The target was a lipocalin-like domain-containing protein.

Target sequence: MDQGQTEVMAGHFLVGNWTNFEYEMDAFTMEKSKNLASNVYGYSFRKDGTLIQRSNSGWCGTPPVVTSDFQGTWRILGEEVIIEAKYWGGISVQTWKVTQLSNKTLRIEILSSEYREE

Starting minibinder sequence: QNFEALMANDDPQRQDQLTEEIQKMVKNKIKDRRLIRRIKRRRRRKLKKGKLSKKRKAAIRYQLRLLDQ

Predicted starting complex, target first:
Amino acid sequence: MDQGQTEVMAGHFLVGNWTNFEYEMDAFTMEKSKNLASNVYGYSFRKDGTLIQRSNSGWCGTPPVVTSDFQGTWRILGEEVIIEAKYWGGISVQTWKVTQLSNKTLRIEILSSEYREE
Amino acid sequence: QNFEALMANDDPQRQDQLTEEIQKMVKNKIKDRRLIRRIKRRRRRKLKKGKLSKKRKAAIRYQLRLLDQ
């Protein structure tokens, strides 16, 4: 990551922990949190362009939900955010556009989503 | 949770949430037959498209098995 990306990301509003996802047809919202709760879906975005995705450990299992922490990266490209993260099915690459930002809530449109087997 | 929104995209995060919502519906014995039929139809259609990895197909088949309970 070059110096320009590092400075943009260090002060970026995404840095921190996010959880409590609510889904719309073309978008979702998530809320800022001090910590990620055990076995609850979330993201932790770090200043250095890495992220943690807390999501299902596998595609099946008996309830309750069991999560794992998956590694990923994020970067800024203009007004878009490129998210690449591992999950139980491989690697997901998404392009996000932030459409609303309040004190504790982000609304994100997913512009594209692609996945590969790992 | 809005099943239409969860099924509108095949994003891994939505698939995880969709599985959880289906598990909740089964656990709580919710018997909305029209909703269940609609979910099954759309998940079956997704399987037939043939673009999914083996693991992702397995995830959808799991969802269908839950709905058959």
């Amino acid at each position: 990551m070059d110096q320009g990306q590092t400075e943009v990301m260090a002060g970026h509003f995404l840095v921190g922990n996010w959880t409590n996802f609510e889904y719309e047809m073309d978008a979702f919202t998530m809320e800022k949190s001090k910590n990620l709760a055990s076995n609850v879906y979330g993201y932790s975005f770090r200043k250095d362009g890495t992220l943690i995705q807390r999501s299902n450990s596998g595609w099946c299992g008996t309830p309750p939900v069991v999560t794992s922490d998956f590694q990923g990266t994020w970067r800024i490209l203009g007004e878009e955010v490129i998210i690449e993260a591992k999950y139980w099915g491989g690697i997901s690459v998404q392009t996000w556009k932030v459409t609303q930002l309040s004190n504790k809530t982000l609304r994100i449109e997913i512009l594209s989503s692609e996945y590969r087997e790992e | 949770q809005n099943f239409e929104a969860l099924m509108a995209n095949d994003d891994p995060q939505r698939q995880d949430q969709l599985t959880e919502e289906i598990q909740k519906m089964v656990k709580n014995k919710i018997k909305d037959r029209r909703l269940i039929r609609r979910i099954k139809r759309r998940r079956r259609r997704k399987l037939k498209k043939g673009k999914l990895s083996k693991k992702r197909k397995a995830a959808i088949r799991y969802q269908l098995r839950l709905l058959d309970q």

All structures and outcomes were computed predictions, with nothing measured at the bench.

The first candidate carried the replacement D11N, in a binder loop where the aspartate hydrogen-bonded to target S113. Predicted affinity was essentially unchanged, and the starting design remained the baseline. Asparagine made the same bond, suggesting that this contact did not need a negative charge.

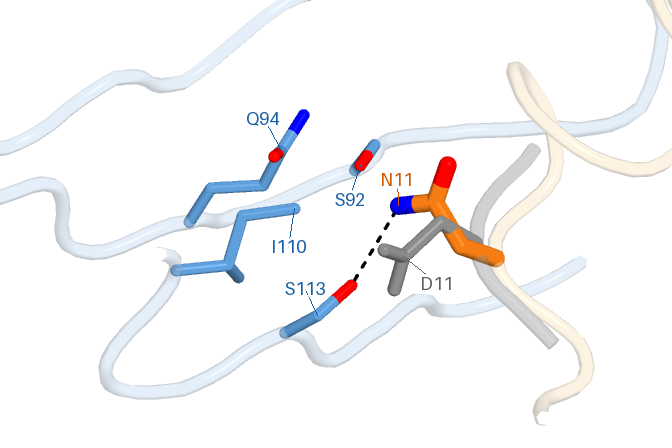
D11N near target S92, Q94, I110 and S113, with the old side chain in gray, the new one in orange and target residues in blue. Dashes in these pictures mark polar contacts in a single prediction; the description keeps to bonds found in a majority of the models.

The second candidate paired D11N with A5Y. Binder A5, in the first helix, lay against target Y23, E24 and M25. The calculation strongly disfavored the pair, and no reliable bound arrangement emerged. Since D11N alone had been neutral, the likely cause was the tyrosine, whose ring may not have fitted where a methyl group had sat.

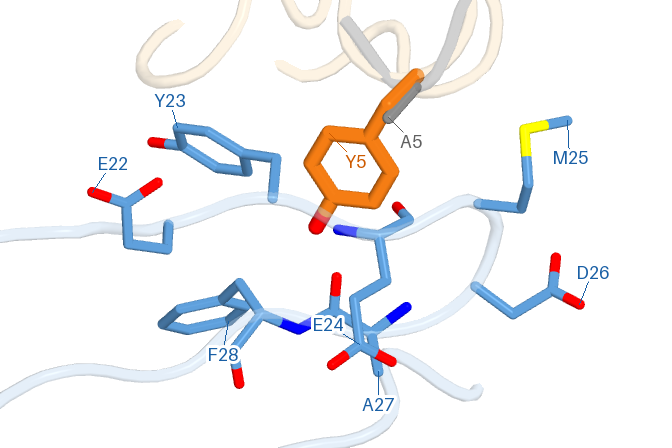
A5Y, overlaid on the earlier design's pose, beside target residues E22 through F28.

L6Q and A58G were tried together. Binder L6, in the first helix, touched target Y23, while A58, in the fourth, touched target W59. This candidate was a far poorer predicted binder. Both new residues only grazed their aromatic partners. Lost nonpolar contact at either site could account for this, as could glycine's tendency to loosen a helix.

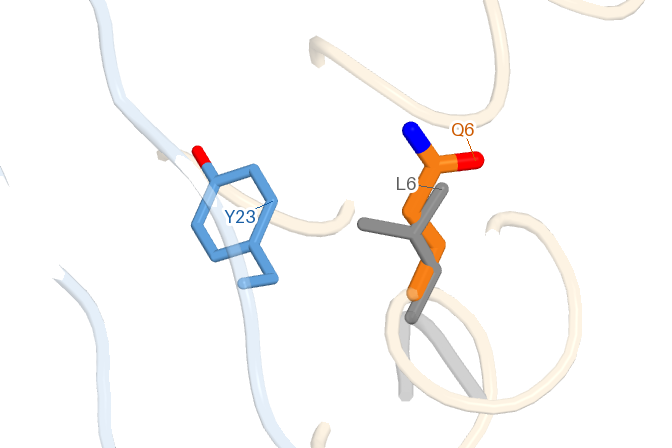
L6Q beside target Y23.

R14F altered the binder's second helix, where arginine rested on target Y23 and hydrogen-bonded to the backbone of target E24, M25 and A27. Predicted affinity increased, and this candidate became the baseline. Phenylalanine gave up those bonds but contacted both Y23 and I110 of the target, a largely nonpolar surface that probably suited an aromatic ring. Nearby, binder N9 gained a hydrogen bond to target D26.

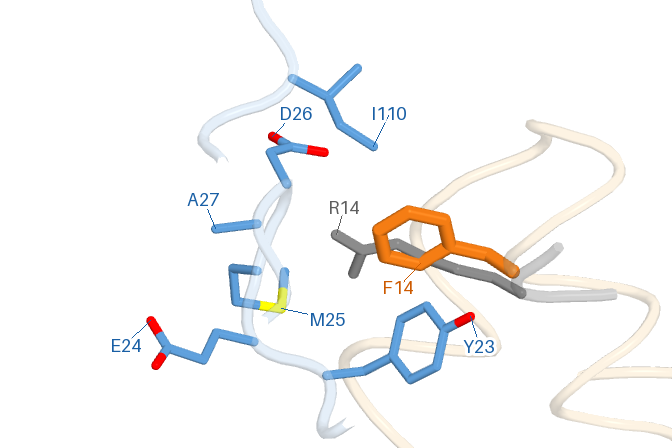
R14F among target Y23, E24, M25, A27 and I110.

The next candidate combined L6F with R56K. Binder L6 leaned on target Y23, and R56, in the fourth helix, lightly brushed target Y115 and E117. It underperformed badly in silico. F6 still met target Y23 and K56 lay against target Y115, but binder D11 lost its packing against target Q94 and S113. The bulkier ring or the shorter basic side chain may have disturbed the fit; their effects were not separated.

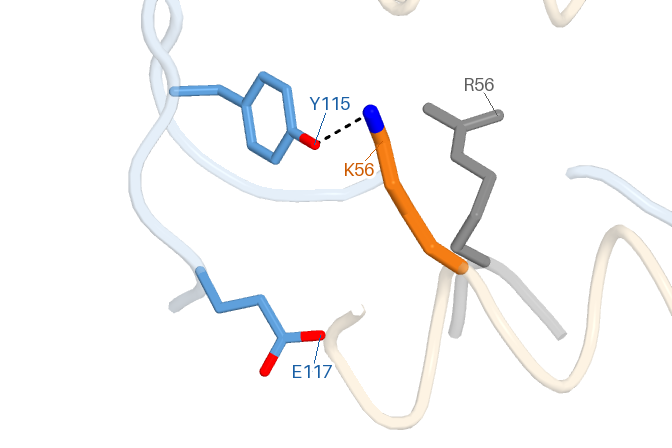
R56K with target Y115 and E117.

N2S shortened a residue near the binder's amino terminus that made only glancing contact with target Y23. Predicted affinity fell sharply. Serine had no consistent partner, and the binder shifted, losing the hydrogen bonds from its Q1 to the target F21 backbone and from its N9 to target D26. The sparse contacts at position 2 did not explain so large an effect.

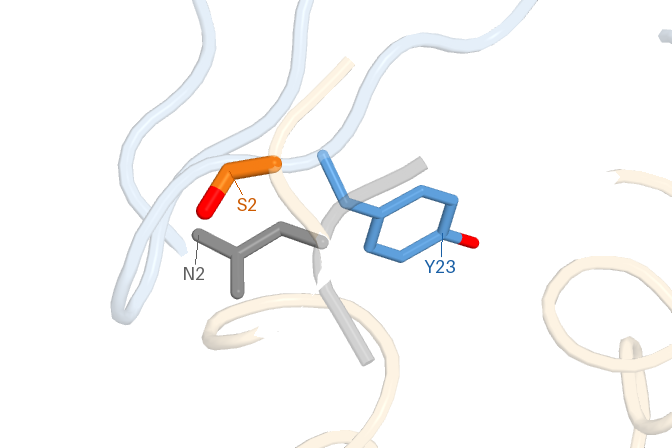
N2S near target Y23.

In the binder's second helix, D16L replaced an aspartate that touched target N56 and hydrogen-bonded to target W88. The result was heavily disfavored by the calculation, and the binder could no longer be placed with confidence. A leucine side chain cannot form hydrogen bonds, and it was probably too bulky or too nonpolar for this site.

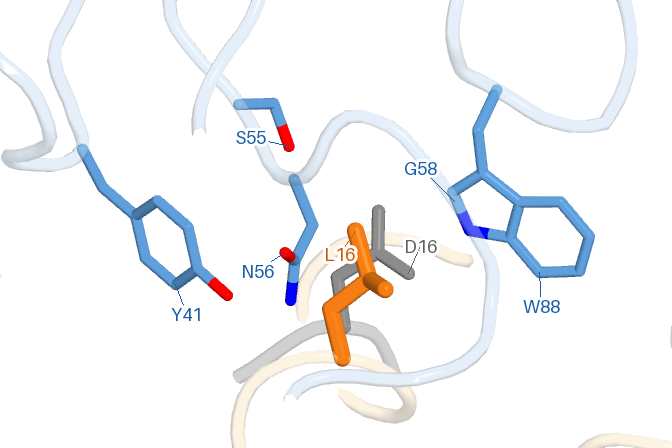
D16L with target Y41, N56 and W88.

Another candidate joined N9H to Q23D. Binder loop residue N9 hydrogen-bonded to target D26, and binder Q23, in the second helix, rested against target P63. A much poorer predicted binder resulted. D23 stayed on target P63, whereas H9 met target Y23 and A27 and bonded to the backbone of target E24 and A27. The pose moved, and binder D11 lost its bond to target S113. The new contacts apparently did not compensate, though either replacement could have been responsible.

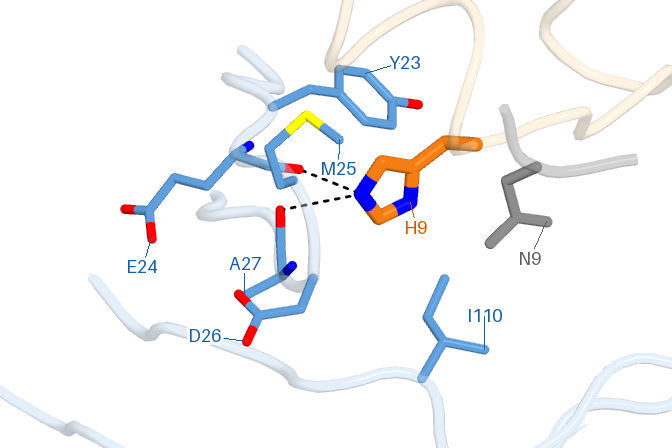
N9H beside target Y23, E24, D26 and A27.

D11N was then combined with T19F. Binder D11 hydrogen-bonded to target Q94 and S113, while T19, in the second helix, had no lasting contact. This candidate outperformed the baseline in silico, and both replacements were carried forward. N11 kept both bonds, and F19 reached target C60. Given the earlier neutrality of D11N, the added nonpolar contact was the likelier source of the gain, although T19F was never tested alone.

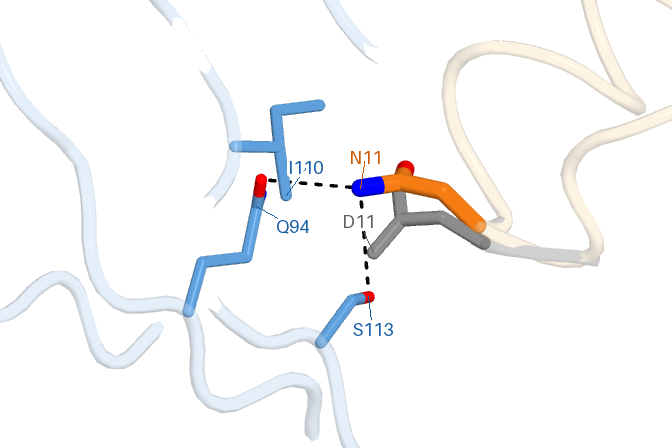
D11N with target Q94, I110 and S113.

F14Y and R56E came next. Binder F14 sat against target Y23 and I110, and R56 now lay on target W88 and formed a salt bridge with target E117. Predicted affinity decreased steeply. Y14 kept the ring contacts and added bonds to the backbone of target E24 and A27. E56 hydrogen-bonded to target Y87, but the salt bridge disappeared, as did the bond from binder S53 to target E117. Repulsion between the glutamates was a plausible cause, which this pair alone could not establish.

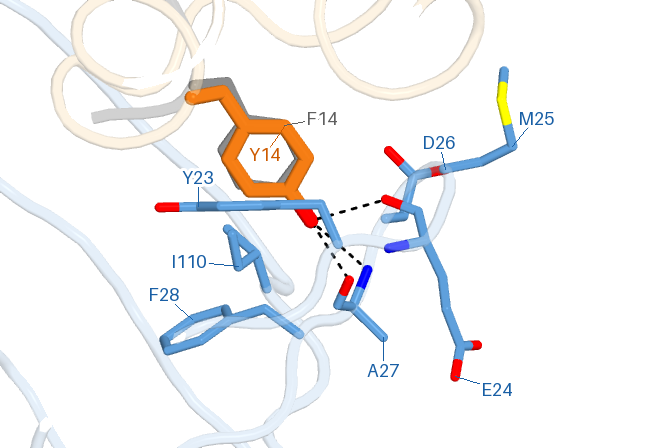
F14Y among target Y23, E24, A27 and I110.

E4L and F14L introduced leucines in place of binder E4, which skimmed target M25 from the first helix, and F14, the partner of target Y23 and I110. The calculation disfavored this candidate. L4 remained peripheral, while L14 contacted target F21, Y23 and F28 but left I110. The binder shifted, and its N11 lost the bonds to target Q94 and S113. An aromatic ring at position 14 may have held the pose better, though E4L could also have contributed.

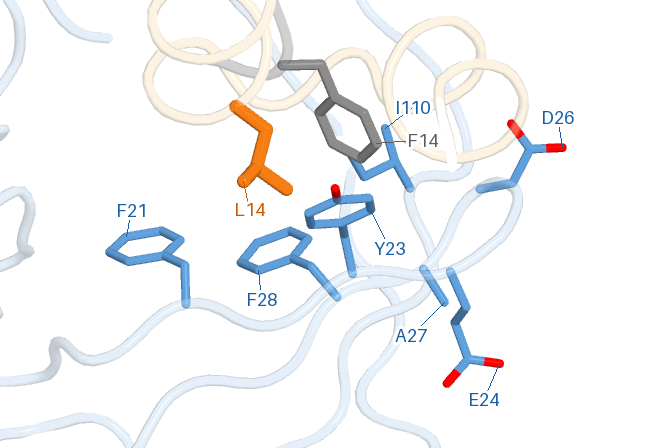
F14L with target F21, Y23, F28 and I110.

N2D placed a charge where the binder's asparagine had faintly touched target Y23 and E24. The candidate performed about as well as the baseline in silico and was not adopted. D2 still grazed target Y23. Aspartate preserves the shape of asparagine, which might be why it was tolerated where serine was not.

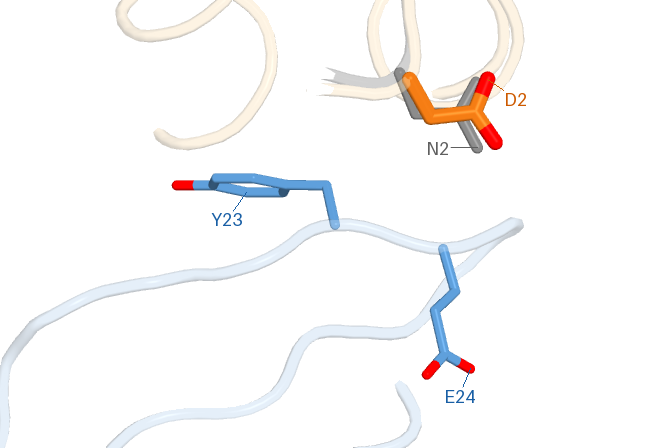
N2D near target Y23 and E24.

D10I changed a binder loop residue in marginal contact with target Y115. It gave a far poorer predicted binder with no dependable pose. The loss of so slight a contact did not explain this. Aspartate often stabilizes turns ahead of a helix, so a branched, nonpolar side chain may have distorted the loop.

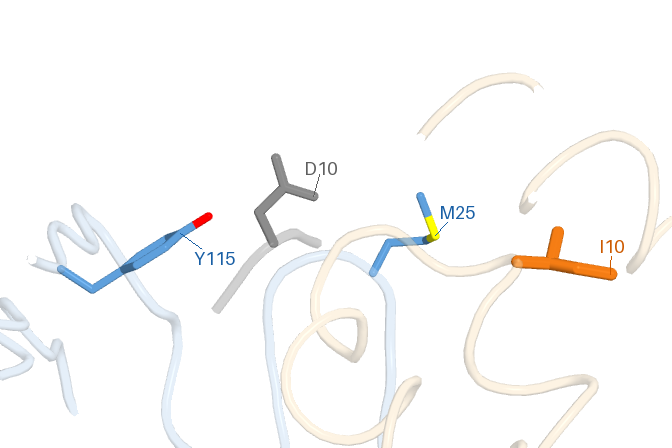
D10I, overlaid on the earlier design's pose, near target M25 and Y115.

F14Y returned, this time with Q1R. Binder Q1 lightly touched target F21 and Y23, and F14 lay on target Y23 and I110. Predicted affinity held steady, so the baseline stood. R1 found no stable partner, and Y14 again added bonds to the backbone of target E24 and A27, perhaps only repaying the cost of taking its hydroxyl out of water. Tolerance of tyrosine here pointed to R56E as the cause of the earlier decrease.

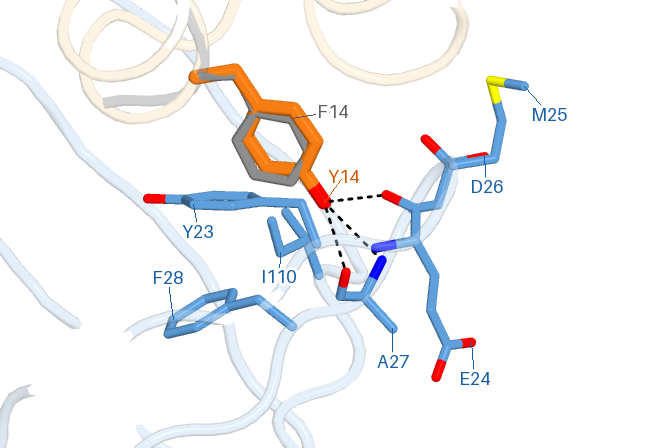
F14Y beside target Y23, E24, A27 and I110.

The reversion N11D was tested with D16S. Binder N11 hydrogen-bonded to target Q94 and S113, while D16 touched target Y41 and N56 and bonded to target W88. The calculation showed no real preference, and neither replacement was kept. D11 retained both bonds, and S16 bonded through its backbone to target Y41. The bond to target W88 thus seemed dispensable, implying that leucine at position 16 had suffered from its size or nonpolar character.

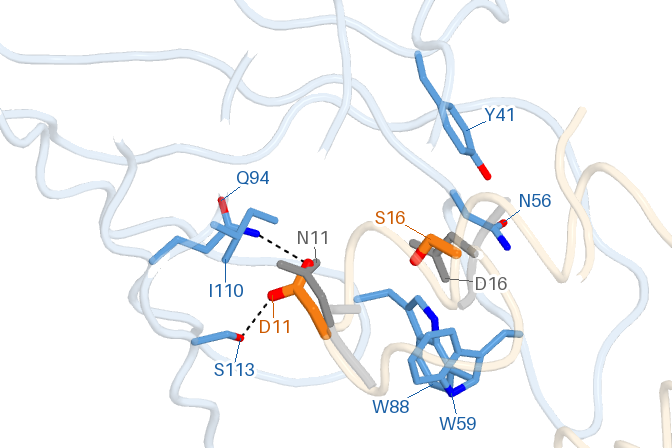
N11D and D16S with target Y41, N56, W88, Q94 and S113.

Q1N shortened the binder's first residue, which had only brushed target F21 and Y23. The candidate was a comparable predicted binder and did not displace the baseline. Like arginine before it, asparagine made no persistent contact, suggesting that this side chain contributed little.

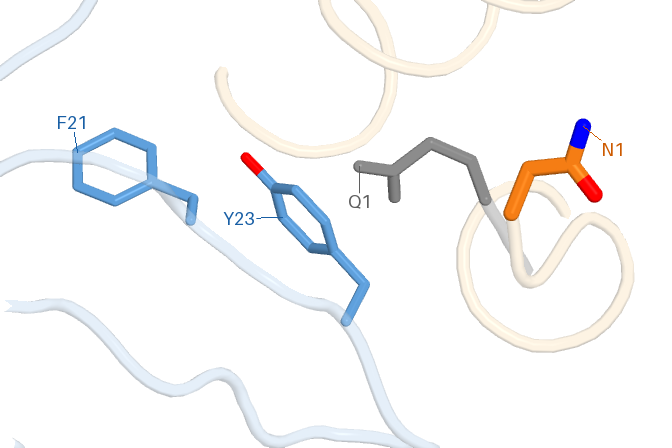
Q1N near target F21 and Y23.

In the binder's fourth helix, K55R replaced a lysine lying against target W59 and W88. Predicted affinity scarcely moved, and lysine was retained. Arginine stayed on target W88 and bonded to the backbone of target G89 and E118, but left W59. The polar gains may have offset the lost aromatic contact.

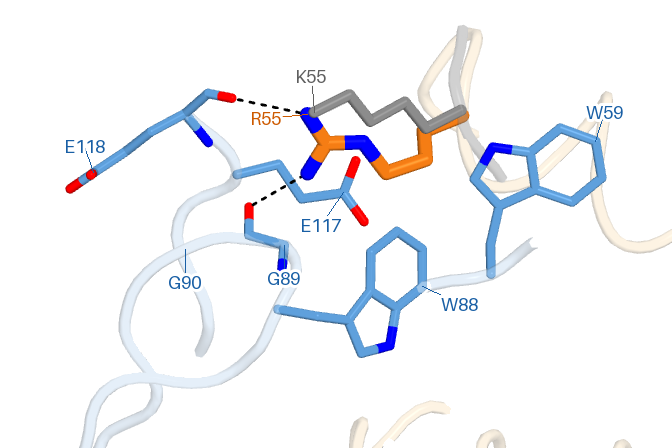
K55R with target W59, W88, G89 and E118.

E20D was paired with L52I. Binder E20, in the second helix, touched target V65, whereas loop residue L52 had no regular contact with the target. This candidate was favored by the calculation and became the baseline. D20 lay against both Y41 and V65 of the target, while I52 still had no partner. Binder A5 also gained contact with target Y23, and binder Q13 with target Y43. The shorter acid may have allowed a closer fit, but an indirect effect of I52 could not be excluded.

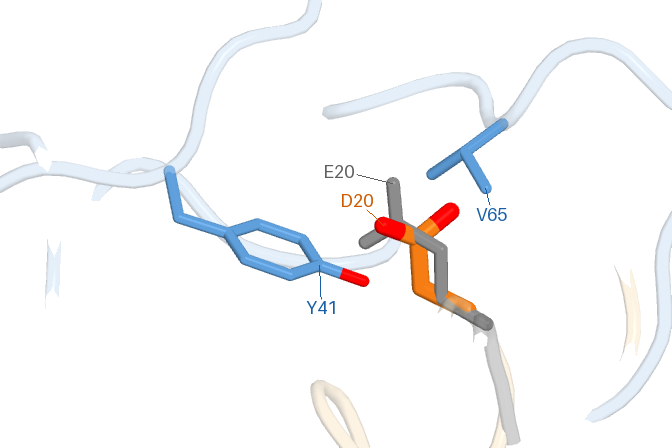
E20D beside target Y41 and V65.

That candidate was the best overall, carrying D11N, R14F, T19F, E20D and L52I. It was a far better predicted binder than the starting design, and its interface was modelled with confidence.

Final sequence: QNFEALMANDNPQFQDQLFDEIQKMVKNKIKDRRLIRRIKRRRRRKLKKGKISKKRKAAIRYQLRLLDQ

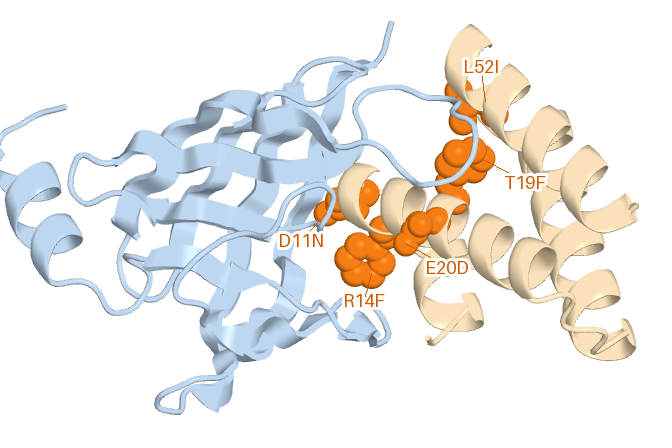
The whole final complex, with the target in pale blue, the binder in pale orange and side chains that differ from the start as orange spheres.

Against this target, the predictions favored an aromatic ring at binder position 14, either phenylalanine or tyrosine, to cover target Y23 and I110. They also favored phenylalanine at 19 against target C60 and aspartate at 20 against target Y41 and V65, although each arrived with a second replacement. Compact polar side chains suited position 11 (aspartate or asparagine, facing target Q94 and S113) and position 16 (aspartate or serine, near target Y41). In the fourth helix, the calculation accepted lysine or arginine at 55 against target W88 and appeared to prefer arginine at 56 beside target E117.

The predictions argued against leucine at binder position 16, isoleucine at 10 and serine at 2, showing that even lightly contacting positions could matter. Paired replacements suggested, less certainly, keeping position 5 small, retaining binder L6, N9, Q23 and A58, and avoiding a negative charge at 56. Extra hydrogen bonds to the target backbone were not by themselves enough to raise predicted affinity.